# Substitutions in a nanobody against an Acidobacteriota thioesterase

The target was a thioesterase from an Acidobacteriota bacterium.

Target sequence: MGVVYHTNFLVYFEIGRTDYFRQFGWTYRQMESDDVFMPVIECHCHYYVPARYDDELDVVTRLEMTSRLKLKFSYEVFRKGDEKLIAEGYTIHVSINSTGKPCKIPAVYLEALKQGTSE

Starting nanobody, numbered sequentially along the chain: EVQLLESGGGEVQPGGSLRLSCAASGFTFSNYIMSWYRQAPGKQREWVSTILKDGGTNYAESVKGRFTISRDNAKNTLYLQMSSLRAEDTAVYYCAKSLIDSSGVLEYRGNVLYWGQGTLVTVKP

Here is the predicted structure of the unmutated complex.
């Protein structure tokens, strides 16, 4: 059966989020060199329709919330041919330093992210 | 609709300089993050540099200190000043418009960015 496992949608979410950061010229490696780590602390995926392995899927990614410590992204996954909503969900990320302690997201990152959210 | 027209490519000697331009139309240029990418023969297209709406910049490690991205919102033009060019900089260079819309939504539908047609830069061996 060519049905996509539900955990594969978390990979699609990660792809969407990585591409979102890429729009700002950022990689996780660069952020880590600035002593900023953004592990996922919460994720949610709701599955509407099974997708087959060979379906072409689009991920729509939205930055829903920023604070000094947290980011929330939401995602919608569509089948390209018929634009059917396949799945949706969100991830919540917390900013930590290399010692694992919560730390504020540097203002330069927060200000840049606001440029991607409308104003 | 959206058009991105790159120019300024050509042949240069190692250590030389070029300035690339990208004339943009069909969208409100000042509202979008803009980037340069490049593709060498037989390789994947790679990110070079990004400039934010407020002028903040970031660069791939391979070009830091040698390339400068800039924008002129009044002329709807994106620039890449390249210096200290090396043979490995030989590539087709692409101007790219972010697909993050004014609402902060990135639609990933097989293309992360909107692309121009490219301009060839050749650094002689």
């Amino acid at each position: 059966m060519g049905v996509v496992y539900h955990t594969n949608f978390l990979v699609y979410f990660e792809i969407g989020r990585t591409d979102y950061f890429r729009q700002f010229g950022w990689t996780y490696r660069q952020m880590e060199s600035d002593d900023v780590f953004m592990p996922v602390i919460e994720c949610h995926c709701h599955y509407y329709v099974p997708a087959r392995y060979d379906d072409e899927l689009d991920v729509v990614t939205r930055l829903e919330m920023t604070s000094r410590l947290k980011l929330k992204f939401s995602y919608e996954v569509f089948r390209k041919g018929d634009e059917k909503l396949i799945a949706e969900g969100y991830t919540i990320h917390v900013s930590i330093n290399s010692t694992g302690k919560p730390c504020k997201i540097p203002a330069v990152y927060l200000e840049a992210l606001k440029q991607g959210t409308s104003e | 609709e959206v058009q991105l027209l790159e120019s300024g490519g050509g042949e240069v000697q190692p250590g030389g300089s070029l300035r690339l331009s990208c004339a943009a139309s069909g969208f409100t240029f000042s509202n979008y993050i803009m980037s340069w990418y490049r593709q060498a023969p037989g390789k994947q297209r790679e990110w070079v540099s990004t400039i934010l709406k407020d002028g903040g910049t970031n660069y791939a490690e391979s070009v830091k200190g040698r390339f400068t991205i800039s924008r002129d919102n009044a002329k709807n033009t994106l620039y890449l000043q390249m210096s200290s060019l090396r043979a490995e900089d030989t590539a087709v260079y692409y101007c790219a418009k972010s697909l993050i819309d004014s609402s902060g939504v990135l639609e990933y539908r097989g293309n992360v960015l909107y692309w121009g047609q490219g301009t060839l830069v050749t650094v002689k061996p």

Every structure and outcome here was predicted by computer, and none was confirmed by experiment.

## D101H and G104L

Let's talk about D101H with G104L, a CDR3 pair predicted to hurt binding. Binder D101 had no steady contact, whereas the G104 backbone hydrogen-bonded to target Y20 and G116. The mutant could not be placed confidently. Crowding by leucine was a plausible cause, though the substitutions were not separated. The starting design remained the parent, the best so far.

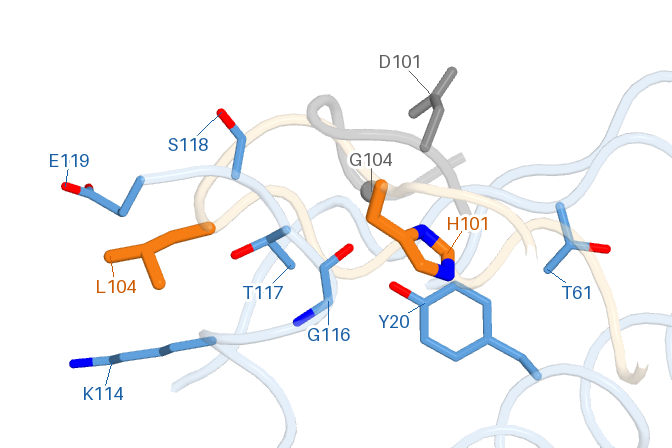
G104L and D101H laid onto the parent's pose near target Y20 and G116, with old side chains gray, new ones orange and target residues blue. Only one of the repeated predictions is pictured each time, with dashes for its possible hydrogen bonds; the description keeps to bonds found in a majority of the models.

## S102P

Given S102P, the mutant was expected to bind about as well as the parent. This CDR3 serine only grazed target S118 and E119, and proline made no lasting contact, suggesting that the side chain mattered little. The substitution was not kept.

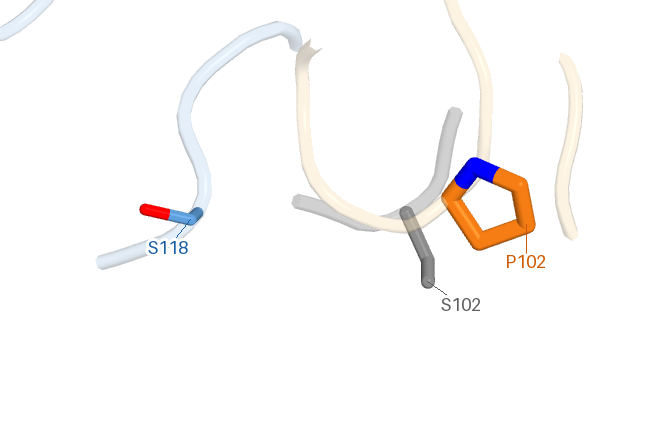
S102P beside target S118.

## L106N

When L106N was applied, predicted binding weakened. In CDR3, L106 had rested against target D19, Y20 and Q23 while pairing its backbone with target T61. Asparagine gave no reliable pose, perhaps because a polar amide could not replace leucine's nonpolar surface against that helix. Leucine stayed.

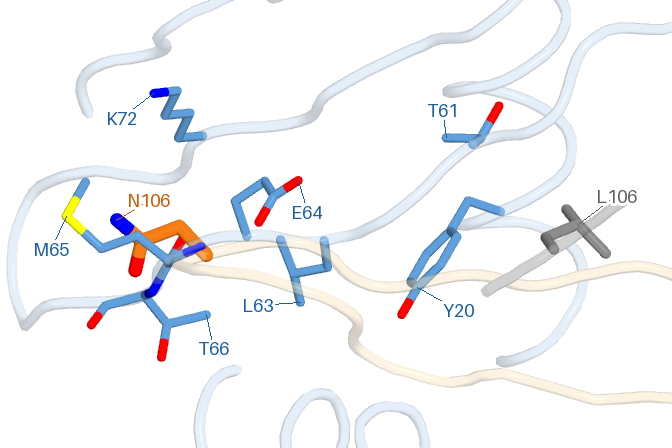
L106N laid onto the parent's pose near target Y20, T61 and L63.

## E107R and V112F

With E107R and V112F in CDR3, the nanobody was predicted to bind more readily. Binder E107 had only brushed target V59 and V60, but arginine laid its long side chain against V60. Binder F112 kept valine's contact with target D19, reached R22 and made a backbone hydrogen bond to Q23. Either substitution could have supplied the gain, and the double mutant became the parent.

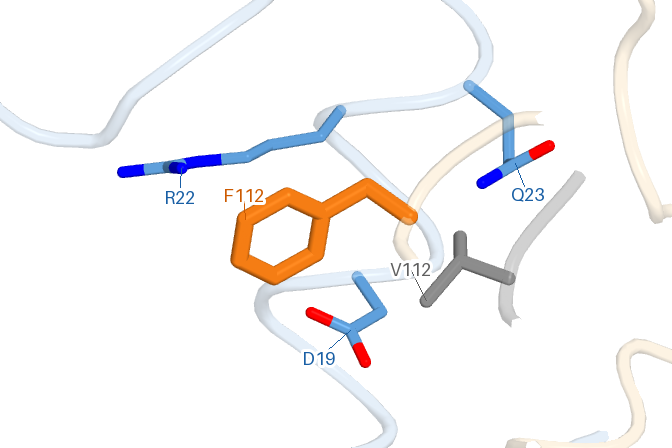
V112F with target D19, R22 and Q23.

## G104A

The predicted affinity with G104A trailed the parent's by a wide margin. The glycine backbone had hydrogen-bonded to target Y20, and adding just a methyl group left no dependable binding mode. The loop probably needed either glycine's small size or its unusual backbone angles, and G104 was retained.

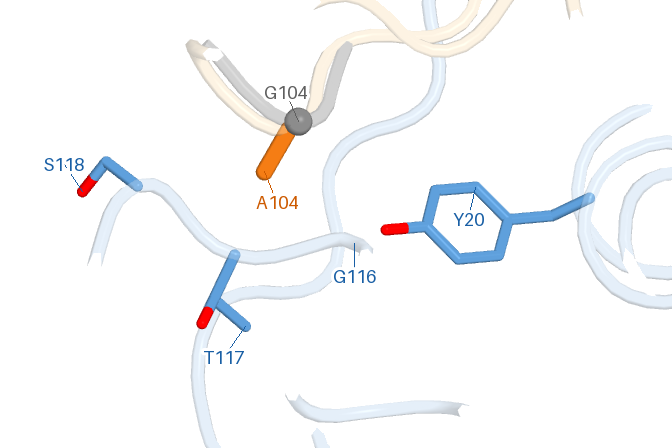
G104A near target Y20, G116 and T117.

## L113P

Carrying L113P, the modelled complex appeared about as stable as the parent's. L113 in CDR3 had leaned on target Q23, which proline hardly reached. Hydrogen bonds from binder S98 and F112 to Q23 also disappeared, as did F112's contact with target D19. The contacts did not explain why this cost so little. The parent was unchanged.

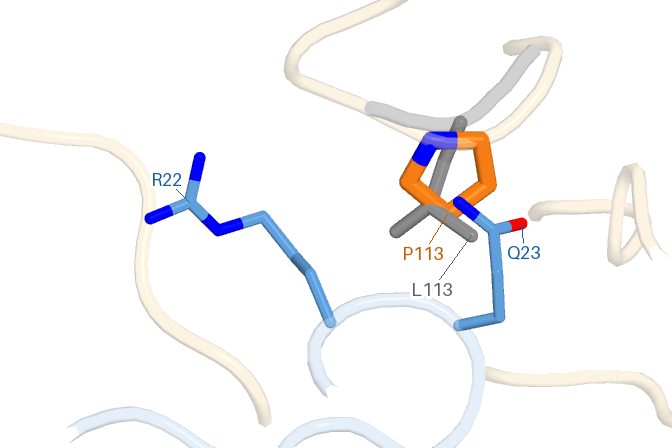
L113P beside target R22 and Q23.

## L52P and D54G

Next came L52P with D54G in CDR2, which hurt predicted binding. Binder L52 had touched target F24, A112 and Q115, while binder D54 hydrogen-bonded to Q115. The mutant's placement was uncertain, and it was dropped. Proline may have distorted the loop, or losing the aspartate may have loosened its hold on Q115.

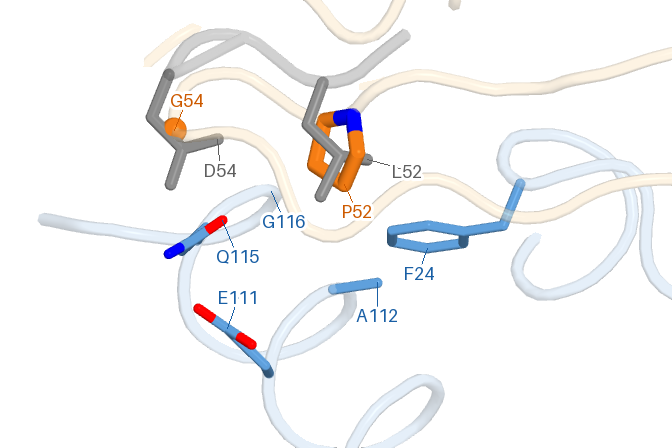
L52P and D54G near target F24, A112 and Q115.

## S98F and L113I

Given S98F and L113I, the mutant was expected to fall far short of the parent in binding. Both original CDR3 residues met target Q23, serine through a hydrogen bond and leucine through packing. No convincing complex emerged, and neither substitution was kept. Since position 113 had tolerated proline, the bulky ring at 98 was the likelier culprit.

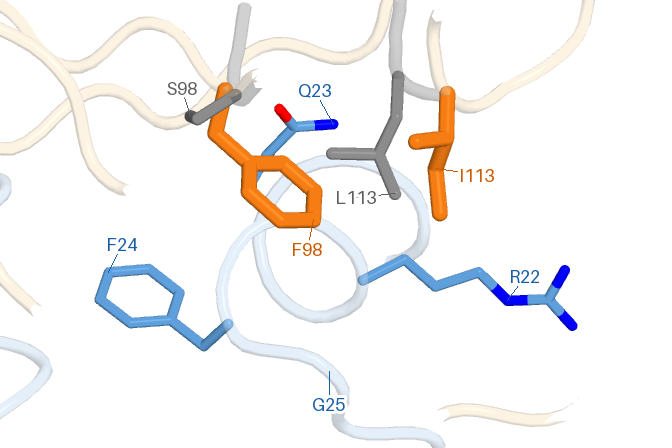
S98F and L113I laid onto the parent's pose near target R22, Q23 and F24.

## L106Q and L113Q

When L106Q and L113Q were applied, modelled binding weakened. Both leucines had touched target Q23, with L106 also covering target D19 and Y20. The mutant found no clear pose and was set aside. As with L106N, a polar amide seemed a poor replacement at 106, although L113Q could have contributed.

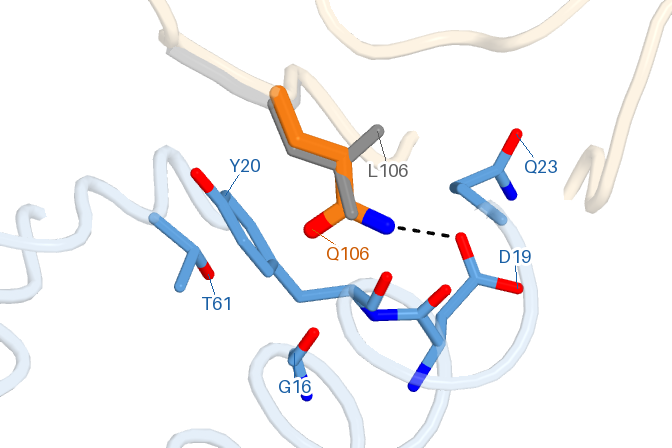
L106Q among target D19, Y20, Q23 and T61.

## L99E and I100T

With L99E and I100T in CDR3, the nanobody was predicted to bind far less readily. The binder's L99 backbone had hydrogen-bonded to target Q23, and I100 had nestled against target Y20, Q23 and F24. The mutant could not be positioned reliably. A smaller, polar threonine probably suited those aromatic rings poorly, but the new charge at 99 might also have hurt. Neither was carried forward.

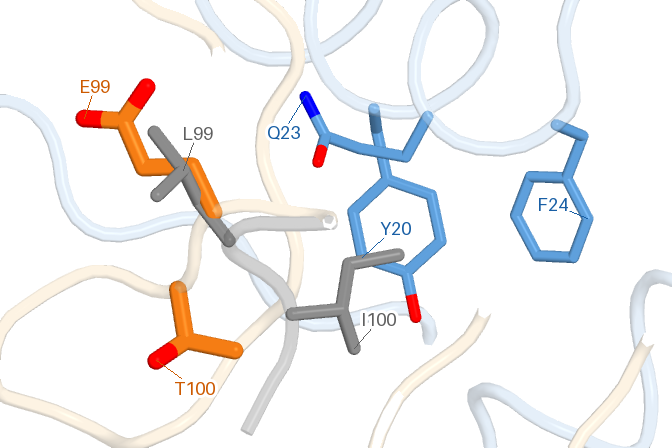
L99E and I100T laid onto the parent's pose near target Y20, Q23 and F24.

## G104F

The computed affinity with G104F lagged far behind the parent's. Glycine had brought the binder's backbone up to target Y20, whereas phenylalanine yielded no trustworthy pose. Together with the alanine and leucine mutants, this suggested that the loop could not accommodate a side chain here. Glycine stayed.

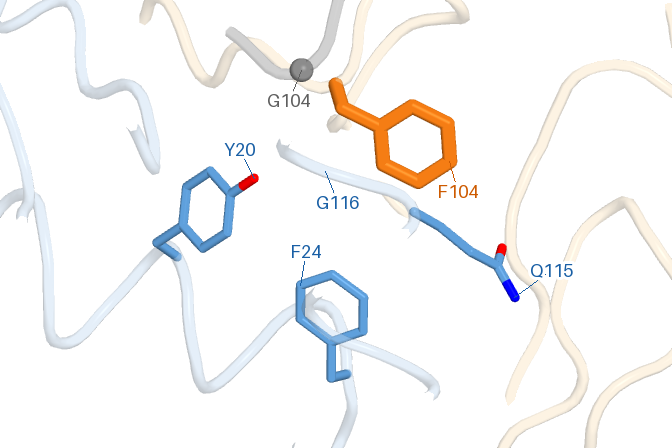
G104F near target Y20, F24, Q115 and G116.

## Y108T and L113F

Carrying Y108T and L113F in CDR3, the modelled complex appeared more stable than the parent's. In that parent, Y108 only skimmed target D19 and V59. Threonine, which is well suited to extended strands, hydrogen-bonded to D19 and paired its backbone with V59. The larger F113 spanned target R22 as well as Q23.

Elsewhere, binder R107 gained salt bridges to target D58 and E83, and binder D54 gained a backbone hydrogen bond to target Q115, while binder G104 lost its bond to target Y20. Neither substitution could be credited alone, and both passed into the new parent.

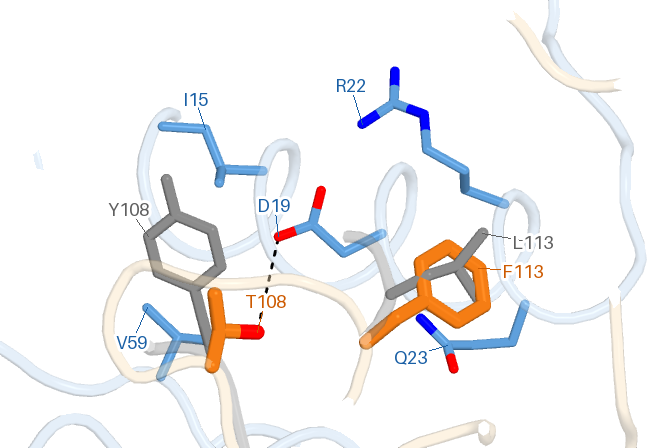
Y108T and L113F with target D19, R22, Q23 and V59.

## I100V

Consider I100V, which was predicted to hurt binding badly. Valine, just one carbon smaller, still touched target Y20 and Q23 but no longer reached F24. Binder G104 regained backbone hydrogen bonds to target Y20 and G116 without rescuing the mutant. Isoleucine's extra reach appeared important, and it was retained.

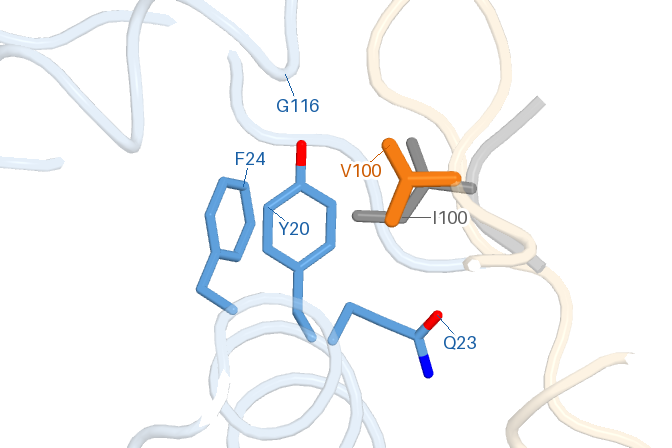
I100V with target Y20, Q23 and F24.

## F112V

Given F112V, a return to the starting residue, the mutant was expected to surpass the parent in binding. Valine kept the contact with target D19 and the backbone hydrogen bond to Q23, and touched R22, which phenylalanine no longer did in this parent. Binder T108 lost its hydrogen bond to D19.

The smaller residue may have fitted better beside binder F113. This also hinted that E107R drove the earlier gain, though the surrounding sequence had since changed. The mutant became the parent.

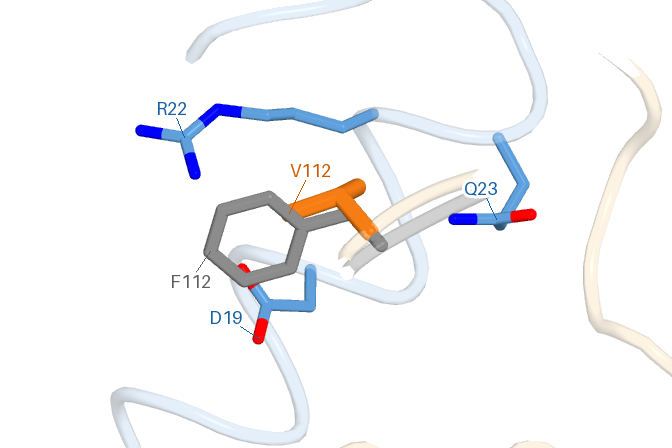
F112V with target D19, R22 and Q23.

## S98Y

When S98Y was applied, predicted binding weakened sharply. Serine had hydrogen-bonded to target Q23, and tyrosine left the pose unresolved. L113P had lost that same bond at little cost, so crowding by the ring was the more likely explanation, consistent with the S98F mutant. Serine stayed.

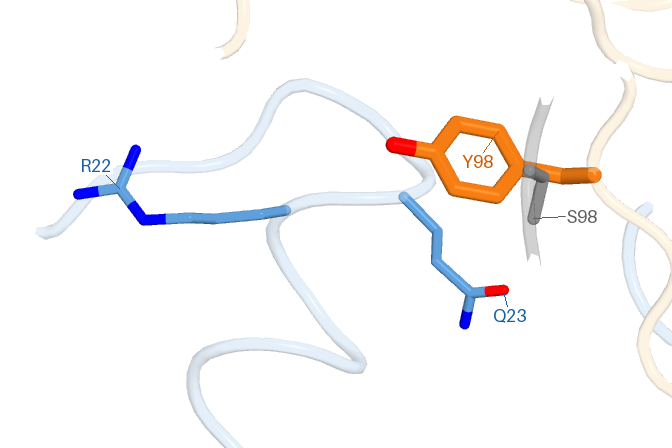
S98Y near target R22 and Q23.

## I100V in the V112 parent

With I100V in the updated parent, the nanobody was predicted to bind far less readily. Isoleucine had contacted target Y20, Q23 and F24, but valine held only Q23. Both valine mutants thus pointed to a need to fill the space beside the aromatic rings. I100 was kept.

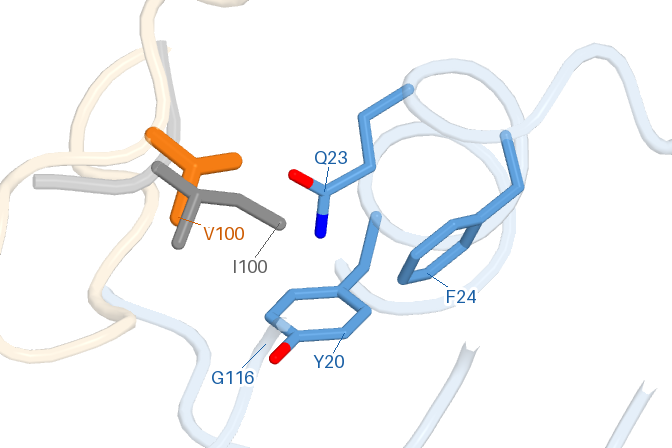
I100V near target Y20, Q23, F24 and G116.

## R109H

The predicted affinity with R109H roughly equalled the parent's. This CDR3 arginine had formed salt bridges with target D58 and E83. Histidine instead touched and hydrogen-bonded to target D58 and K80, while binder W47 lost contact with target Q30. One set of polar contacts apparently made up for the other, and the parent was unchanged.

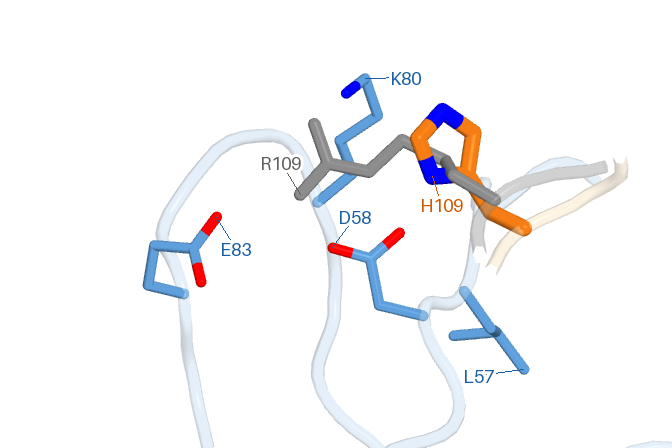
R109H with target D58, K80 and E83.

## The best design and what the target wants

The best design differed from the start by E107R, Y108T and L113F. It ranked far above the start in predicted binding, with moderate confidence in its modelled interface.

Final sequence: EVQLLESGGGEVQPGGSLRLSCAASGFTFSNYIMSWYRQAPGKQREWVSTILKDGGTNYAESVKGRFTISRDNAKNTLYLQMSSLRAEDTAVYYCAKSLIDSSGVLRTRGNVFYWGQGTLVTVKP

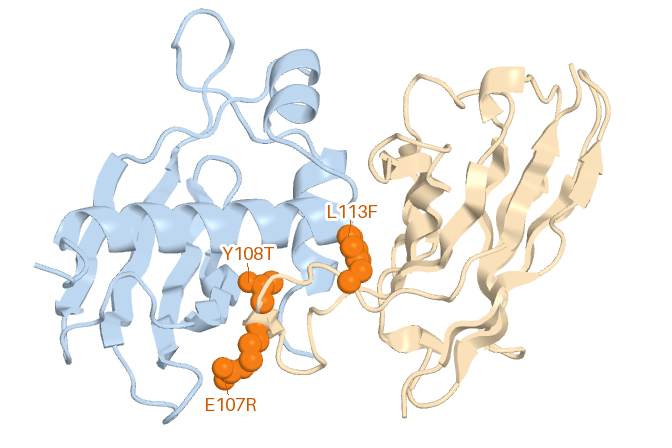
The whole final complex, with the target pale blue, the binder pale orange and side chains that differ from the start as orange spheres.

The predictions favored a CDR3 that covered target D19, Y20, R22, Q23 and F24 with well-fitted nonpolar side chains: isoleucine at 100, leucine at 106, and valine at 112 beside phenylalanine at 113. Along the target strand from D58 to T61, they favored backbone pairing from binder L106 and T108, with arginine at 107 and either arginine or histidine at 109 near the acidic D58. In CDR2, they favored keeping L52 and D54 against target Q115.

They argued against any side chain at binder position 104, aromatic bulk at 98, a shorter residue at 100 and polar amides at 106. Proline was tolerated at 102 and 113 but brought no predicted gain.